Minibinder variants against a YigZ family protein

An arginine stands out on one helix of the target, a YigZ family protein from Latilactobacillus, just beyond a glycine-rich stretch where that helix begins. Neighbouring helices complete the site with a mix of nonpolar and polar side chains. The binder is a helical minibinder of 64 residues, and each round tests a variant of the working design, the best one so far. All structures and binding outcomes here come from computation, and none has been measured.

Target sequence: MESYLTVQADGQFELEIKKSRFICQIARVSDEAAAQDFIDQVRKTHTKANHNCFAYQLGQPANIQKQSDDGEPSGTAGVPILEVLRQMQLTNLCVVVTRYFGGTKLGTGGLIRAYSHATSAALEHLGIVQGIEQTACQLTIDYAQFDSLQNRLAQLALTAQDIQYTTNIQLTVWLPTEEVPAFEAQMTELLNGQLTLGLGQQQFNEVPISAQAIHDLRYQK

Starting binder sequence: MTKKELKYYYDLAVEYMEKFDEIAEQMFDGELREKFIKDNGLTEEQFMDVFWFFLIPGYKYDNQ

The predicted pose of the binder on its target:
């Protein structure tokens, strides 16, 4: 299945951890230039912050990854941020976590948890989506076939859209592109080959998915 | 694994990173990760649960 996972929308979320403020800002980006522009914008906004740490992951499958600790101890900020993105299989986004030091040291483990939690909490707040490539299947059938088709579509949890009543019935069914061949076979069998089926637009349609659901997909067989 | 066990291994992973003076990258995907799994008799799946608990707050293990 052609699909991807990413953040639903640009935004931010703030946590306080041992008196430090962690402001996680996330943007959808499609290339490194856009990621760098976003990082620069956050840094201009937070010029007095102690650290503006970041990570981004681009491509499907992900083939560009970058991270920065921005003055935090090596491996304590950028790597944890990137690891959240990697483990959740998120792509085409950039995360900047800005820290204003609050006077309490966090240690190596504390920093790793703070930066990963700031990232994952922001993602939970903003929402995660799965983009699924779908194809519009355009069907032309006789009036006599309509009830049988509607019953089968209901059994498949599919909906007929844009129904046109002319000398015949024309309608559209959106379904995941990878399922189109099986759908064609089912319709041909149901209607004894007495249909016209055309393929229209293909587009990615994004649907919400939880962090828990992503975890379950990785561990369930 | 229970929530108590996950927290135990989370704290232990932090200790490994501090004790062996390794960068966090080695715990996420490197030699320290493999040493941690072996030393503690964990399966890869169990370690992934520790990592998920370690990285993603709010993730739940009901009755664990």
């Amino acid at each position: 299945m052609e699909s991807y996972l990413t953040v639903q929308a640009d935004g931010q979320f703030e946590l306080e951890i041992k008196k430090s403020r962690f402001i996680c800002q996330i943007a959808r980006v499609s290339d490194e230039a856009a990621a760098q522009d976003f990082i620069d914008q956050v840094r201009k906004t937070h010029t007095k912050a102690n650290h503006n740490c970041f990570a981004y992951q681009l491509g499907q499958p992900a083939n560009i990854q970058k991270q920065s600790d921005d003055g935090e101890p090596s491996g304590t900020a950028g790597v944890p941020i990137l690891e959240v993105l990697r483990q959740m299989q998120l792509t085409n986004l950039c995360v900047v976590v800005t820290r204003y030091f609050g006077g309490t040291k966090l240690g190596t483990g504390g920093l790793i948890r703070a930066y990963s939690h700031a990232t994952s909490a922001a993602l939970e707040h903003l929402g995660i989506v799965q983009g699924i490539e779908q194809t519009a299947c355009q069907l032309t059938i006789d009036y006599a076939q309509f009830d049988s088709l509607q019953n089968r579509l209901a059994q498949l949890a599919l909906t007929a859209q844009d129904i046109q009543y002319t000398t015949n019935i024309q309608l559209t069914v959106w379904l995941p592109t990878e399922e189109v061949p099986a759908f064609e076979a089912q319709m041909t069998e149901l209607l004894n080959g007495q249909l016209t089926l055309g393929l229209g637009q293909q587009q990615f349609n994004e649907v919400p998915i939880s962090a828990q659901a992503i975890h379950d997909l990785r561990y369930q067989k | 694994m229970t929530k108590k066990e996950l927290k135990y291994y989370y704290d232990l992973a932090v200790e490994y990173m501090e004790k062996f003076d390794e960068i966090a990258e080695q715990m996420f995907d490197g030699e320290l990760r493999e040493k941690f799994i072996k030393d503690n008799g964990l399966t890869e799946e169990q370690f992934m649960d520790v990592f998920w608990f370690f990285l993603i707050p709010g993730y739940k293990y009901d009755n664990q």

Round 1 changes Y to E at position 10, in the binder's first helix, and the predicted outcome is a loss of binding. The tyrosine only grazes target G109 and R113. Glutamate might seem a good partner for that arginine, but the variant cannot be placed reliably on the target, so there are no contacts to explain the loss. The working design keeps Y10.

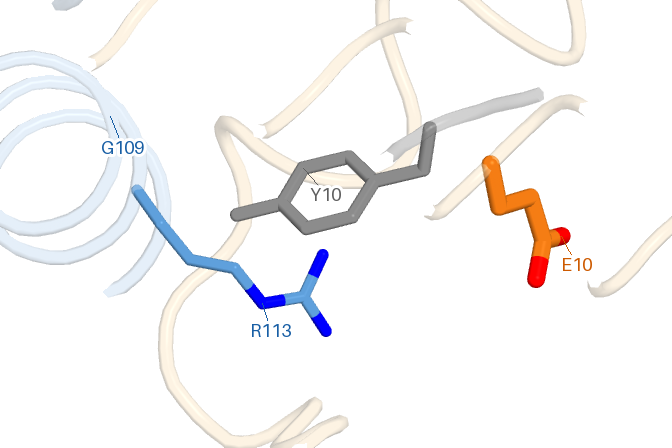
Y to E at position 10 near target G109 and R113, with the variant laid onto the earlier pose, the old side chain in gray, the new one in orange and target residues in blue. Only one of the repeated predictions is pictured each time, with dashes for its possible hydrogen bonds; a bond that most other predictions lack is treated as absent in the text.

Round 2 changes Y to S at position 10 and W to S at position 52, and the variant shows a large gain in predicted affinity. Binder S10 hydrogen bonds to target R113, and binder D11 gains a salt bridge to the same arginine, perhaps because the smaller neighbour leaves room. Binder M17 and E18 settle against target G109 and G107, respectively. In the fourth helix, position 52 trades packing against target Q87, M88, H215 and R218 for a hydrogen bond to R218, while binder D49 loses its bond to target H215. Neither mutation is tested alone, and both enter the working design.

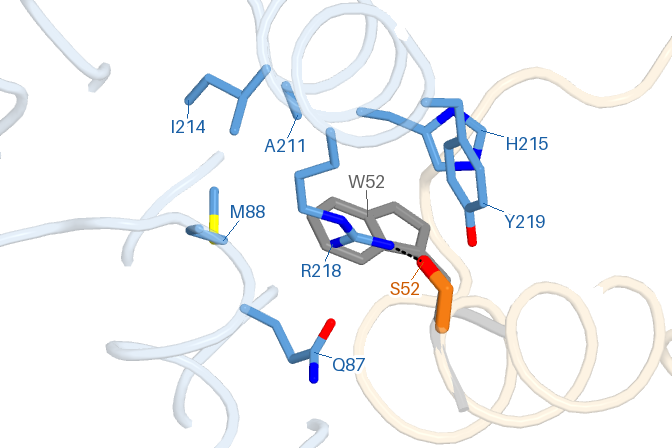
W to S at position 52, with target Q87, M88, H215 and R218.

In round 3, with S to A at position 52, the binder's modelled hold on the target is essentially unchanged. Removing the hydroxyl removes the hydrogen bond to target R218, and alanine only brushes target H215. This suggests that the serine's bond is worth little. S52 stays.

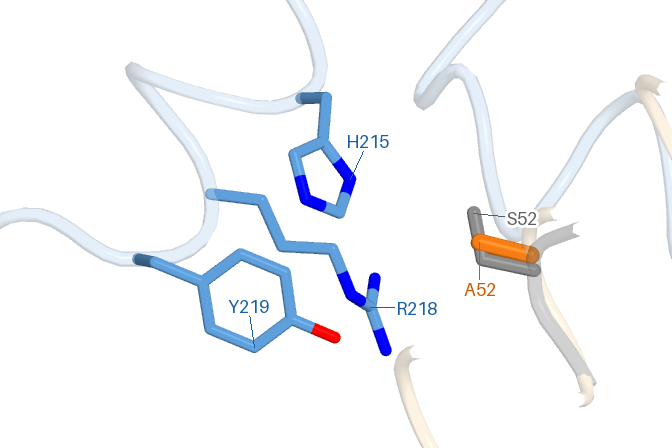
S to A at position 52, with target H215, R218 and Y219.

Round 4 changes F to Y at position 54, and the outcome is a large predicted loss of binding. From the fourth helix, the phenylalanine lies against target I112 and R113, and its backbone hydrogen bonds to target H117. Tyrosine keeps only the R113 contact, and binder M17 and E18 lose contacts along target G107 to G109. The added hydroxyl probably fits poorly here and shifts the binder. The mutation is dropped.

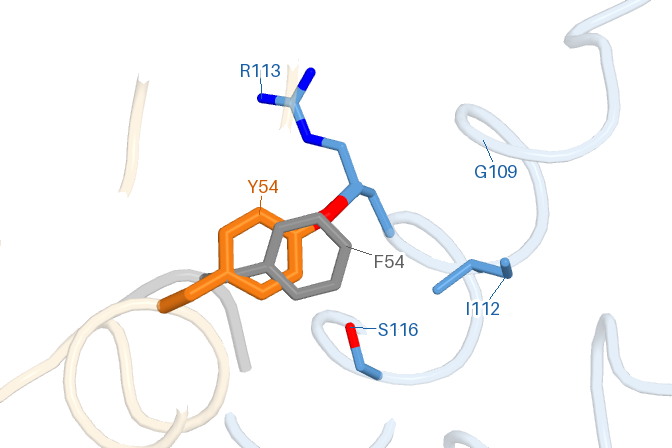
F to Y at position 54, with target G109, I112, R113 and S116.

Round 5, E to D at position 18, gives a gain in computed affinity. The glutamate, in the first helix, rests against target G107 and T108 and hydrogen bonds to the backbone of T108, G109 and G110. Aspartate keeps the G107 contact and the bonds to T108 and G109, and binder S10 adds a backbone hydrogen bond to target R113. A carboxylate suits the exposed amides at the start of a helix, and the shorter side chain may reach them with less flexibility to give up. D18 is carried forward.

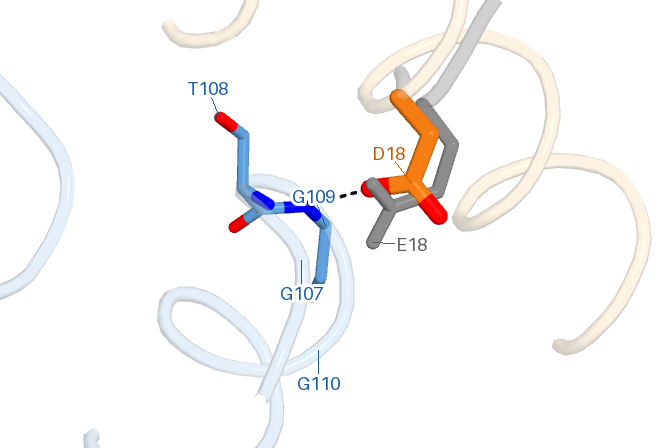
E to D at position 18, with target G107, T108, G109 and G110.

In round 6, with F to V at position 28 and L to V at position 55, the binder's predicted hold is much weaker. Binder F28 covers target V79, P80 and I112. Binder L55 sits against target E83, V84, Q87 and S116, with a backbone hydrogen bond to S120. The variant has no dependable bound arrangement. Valine may be too short to fill these places, though the loss cannot be assigned to either position. Both mutations are set aside.

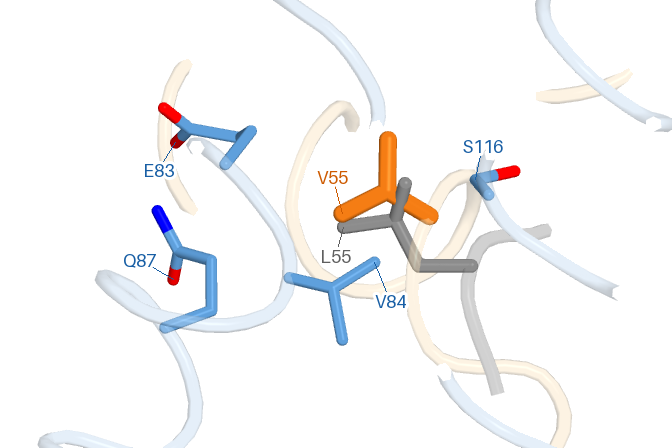
L to V at position 55, with target E83, V84, Q87 and S116.

Round 7 changes F to V at position 54 and Y to H at position 59, and the computed outcome is a large loss of binding. V54 scarcely reaches target R113 and S116 and lacks the ring's contact with I112. In the binder's final loop, H59 keeps contact with target H215 and hydrogen bonds to it, but leaves A211. New bonds form elsewhere to target Q87 and S116, while binder S10 loses a bond to target R113 and binder F51 leaves target E83. Round 4 makes position 54 the likelier cause. Neither mutation is kept.

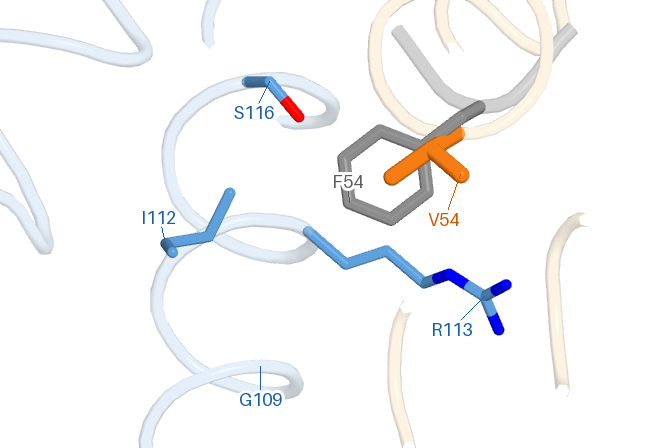
F to V at position 54, with target G109, I112, R113 and S116.

Round 8, A to V at position 24 with E to L at position 25, gives a loss in predicted affinity. Both original residues, in the second helix, make only glancing contact with the target. V24 now meets target I112 and binder I23 reaches target G75, but L25 finds no lasting partner. Binder F28 loses target V79 and I112, and binder D18 loses target G107. The added bulk may displace F28 from a surface it already covers well. The working design stays as it is.

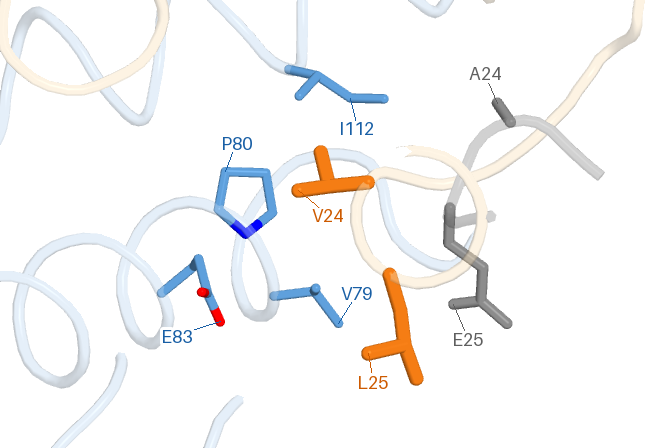
A to V at position 24 and E to L at position 25, with the old binder laid onto the new pose beside target V79, P80, E83 and I112.

In round 9, with M to F at position 48, the binder's expected hold is about the same. Methionine lies against target Y219, and phenylalanine reaches R218 as well. Binder D49 and S52 gain hydrogen bonds to those residues, but binder S10 loses its backbone bond to target R113 and binder D18 leaves target G107. The changes appear to cancel, and M48 remains.

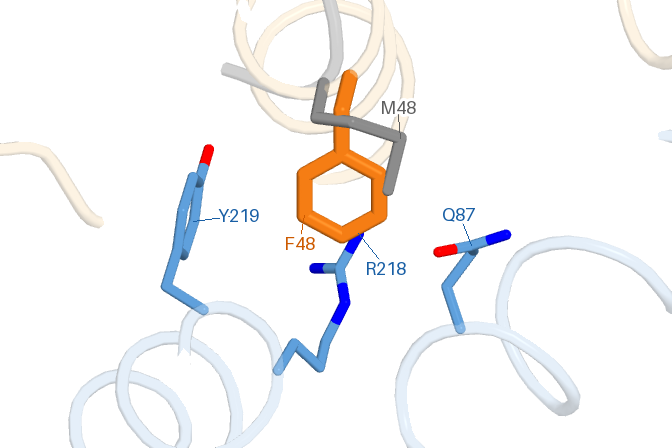
M to F at position 48, with target Q87, R218 and Y219.

Round 10 changes D to P at position 21 and S to W at position 52, and the predicted outcome is a gain in binding. Proline, in a binder loop, touches target T108 as aspartate does and may stiffen that loop. In the working design S52 only skims target H215, whereas tryptophan spreads across target Q87, M88, I214, H215 and Y219 and hydrogen bonds to Q87. Binder D49 also regains its bond to target H215. The broad ring offers a plausible explanation, but its share cannot be separated from the proline's. Both mutations are carried forward.

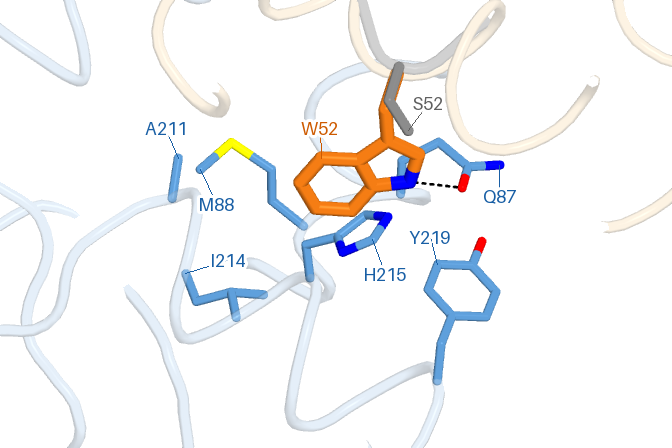
S to W at position 52, with target Q87, M88, I214, H215 and Y219.

Round 11, P to T at position 57, gives no real change in modelled affinity. The proline rests on target H117, while threonine makes no stable contact. Binder Y59 takes up target H117 and S120, and the backbone of binder I56 bonds to S120. This may offset the contacts that binder W52 loses with target Q87 and M88, and D49 with target H215. P57 stays.

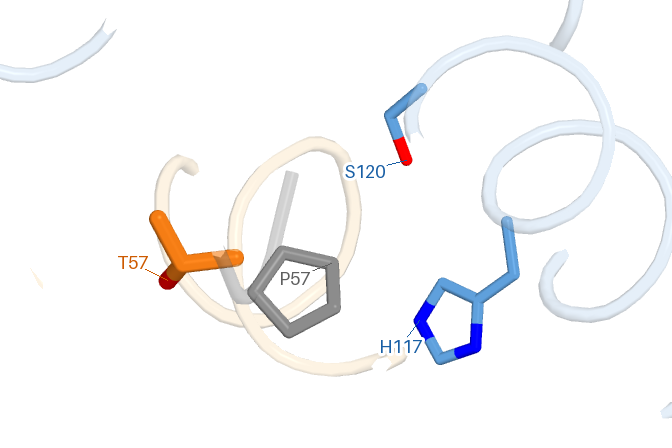
P to T at position 57, with target H117 and S120.

In round 12, with E to D at position 45 and F to G at position 54, the binder's predicted hold is far weaker. The shorter D45 loses the salt bridge to target K221, and G54 keeps none of the contacts with target I112, R113 and H117. Binder F51 also leaves target E83 and Q87, and binder W52 loses its bond to Q87. Glycine probably leaves a gap and may loosen the helix, although it is not tested alone. Both mutations are dropped.

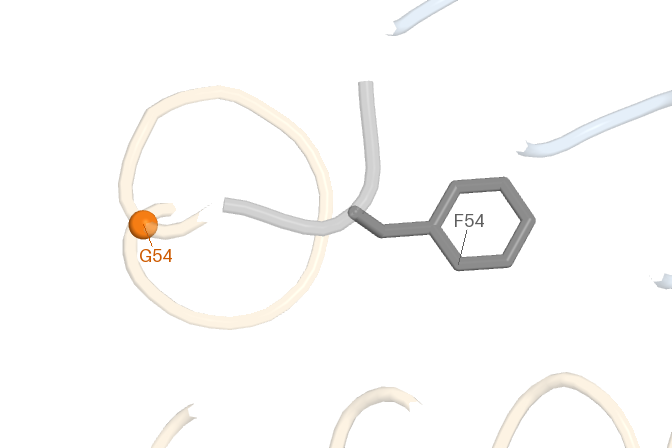
F to G at position 54, with the old binder laid onto the new pose and no target residue near enough to draw.

Round 13 pairs E to D at position 45 with W to N at position 52, and the computed outcome is a loss of binding. The salt bridge to target K221 is again missing. N52 hydrogen bonds to target R218 and Y219 but gives up the tryptophan's broad packing, and binder M48, D49 and I56 lose contacts with target Y219, H215 and V84, respectively. The new polar bonds seem not to repay the combined losses. The working design keeps E45 and W52.

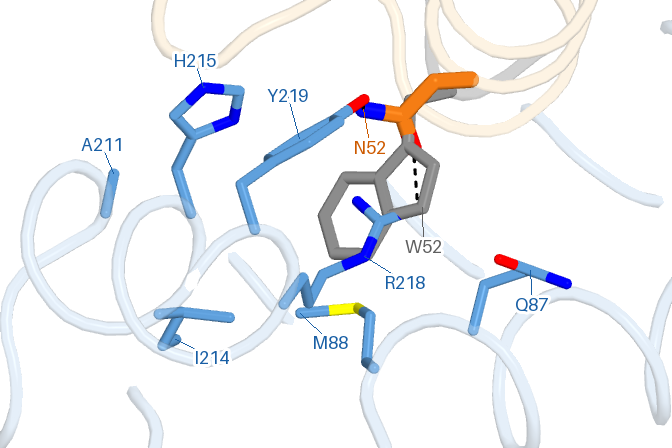
W to N at position 52, with target Q87, M88, H215, R218 and Y219.

Round 14, V to L at position 14 with W to F at position 52, gives a loss in expected affinity. L14 touches target G109 and R113 just as valine does, but binder S10 loses its hydrogen bonds to R113. F52 lies against target Q87, A211 and H215, without the bond to Q87 or the contacts with M88, I214 and Y219. Other binder residues pick up contacts with target Y219 and Q87. The larger leucine may crowd the arginine, though the smaller ring could also contribute. Neither mutation is kept.

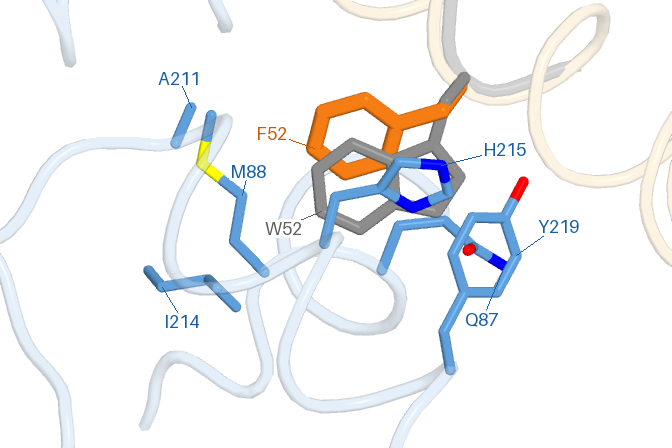
W to F at position 52, with target Q87, M88, A211, H215 and Y219.

In round 15, with W to F at position 52 and P to A at position 57, the binder's modelled hold is about the same. F52 now sits against target A211, Q212 and H215, and binder I56 leaves target V84. A57 gives up target H117, and binder Y59 moves from target A211 and H215 to H117 and A121. Phenylalanine thus seems tolerable at position 52, which points tentatively to L14 as the problem in round 14. The working design is unchanged.

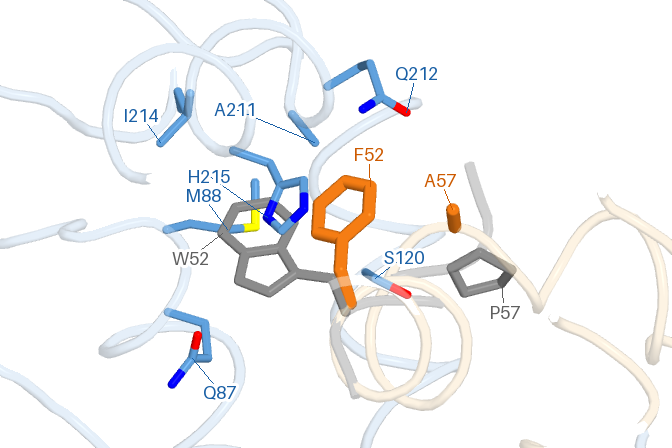
W to F at position 52 and P to A at position 57, with target Q87, M88, S120, A211, Q212 and H215.

Round 16 changes D to N at position 18 and E to P at position 25, and the predicted outcome is no real change in binding. N18 keeps the hydrogen bonds to the backbone of target T108 and G109, suggesting that reach matters more here than charge. P25 rests on target G75, which the glutamate only grazes, and binder D49 loses its bond to target H215. Neither mutation is adopted.

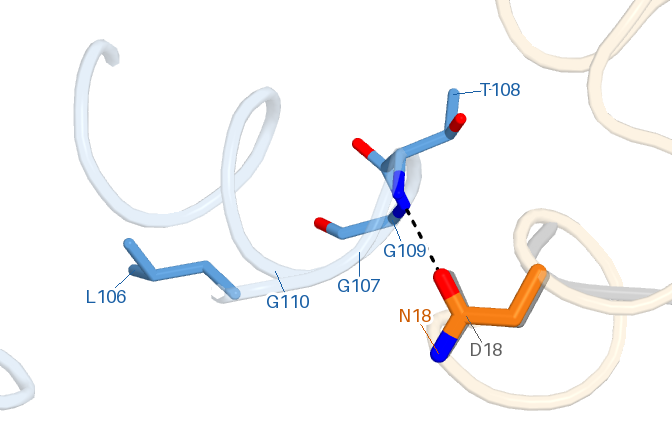
D to N at position 18, with target G107, T108, G109 and G110.

The best design overall is the one from round 10. It differs from the start by Y to S at position 10, E to D at position 18 and D to P at position 21, with W52 restored. Its predicted binding is far better than that of the start, and its interface is modelled with confidence.

Final binder sequence: MTKKELKYYSDLAVEYMDKFPEIAEQMFDGELREKFIKDNGLTEEQFMDVFWFFLIPGYKYDNQ

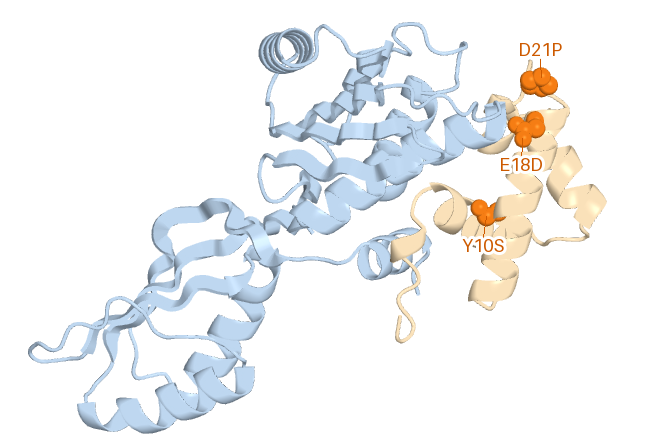
The whole final complex, with the target in pale blue, the binder in pale orange and the side chains that differ from the start as orange spheres.

The predictions favor a binder with a nonpolar centre and short polar side chains beside it. The clearest preference is for phenylalanine at position 54, against target I112 and R113, since every variant with tyrosine, valine or glycine there fares far worse. Binder F28 and L55 cover the target surface from V79 to V84 and should not be shortened together. On the first helix, the favored arrangement is a small hydrogen-bonding residue at position 10, with D11 beside it to pair with target R113, and a short acceptor at position 18, aspartate or perhaps asparagine, for the backbone of target T108 and G109.

With proline at position 21, the predictions favor an aromatic ring at position 52, near target Q87 and H215, and glutamate at position 45 to reach target K221, though these preferences rest on paired mutations. Positions 48 and 57 appear more forgiving. Glutamate at position 10 is best avoided, as, less certainly, is extra bulk at positions 14 and 24, where it seems to disturb contacts that neighbouring residues already make.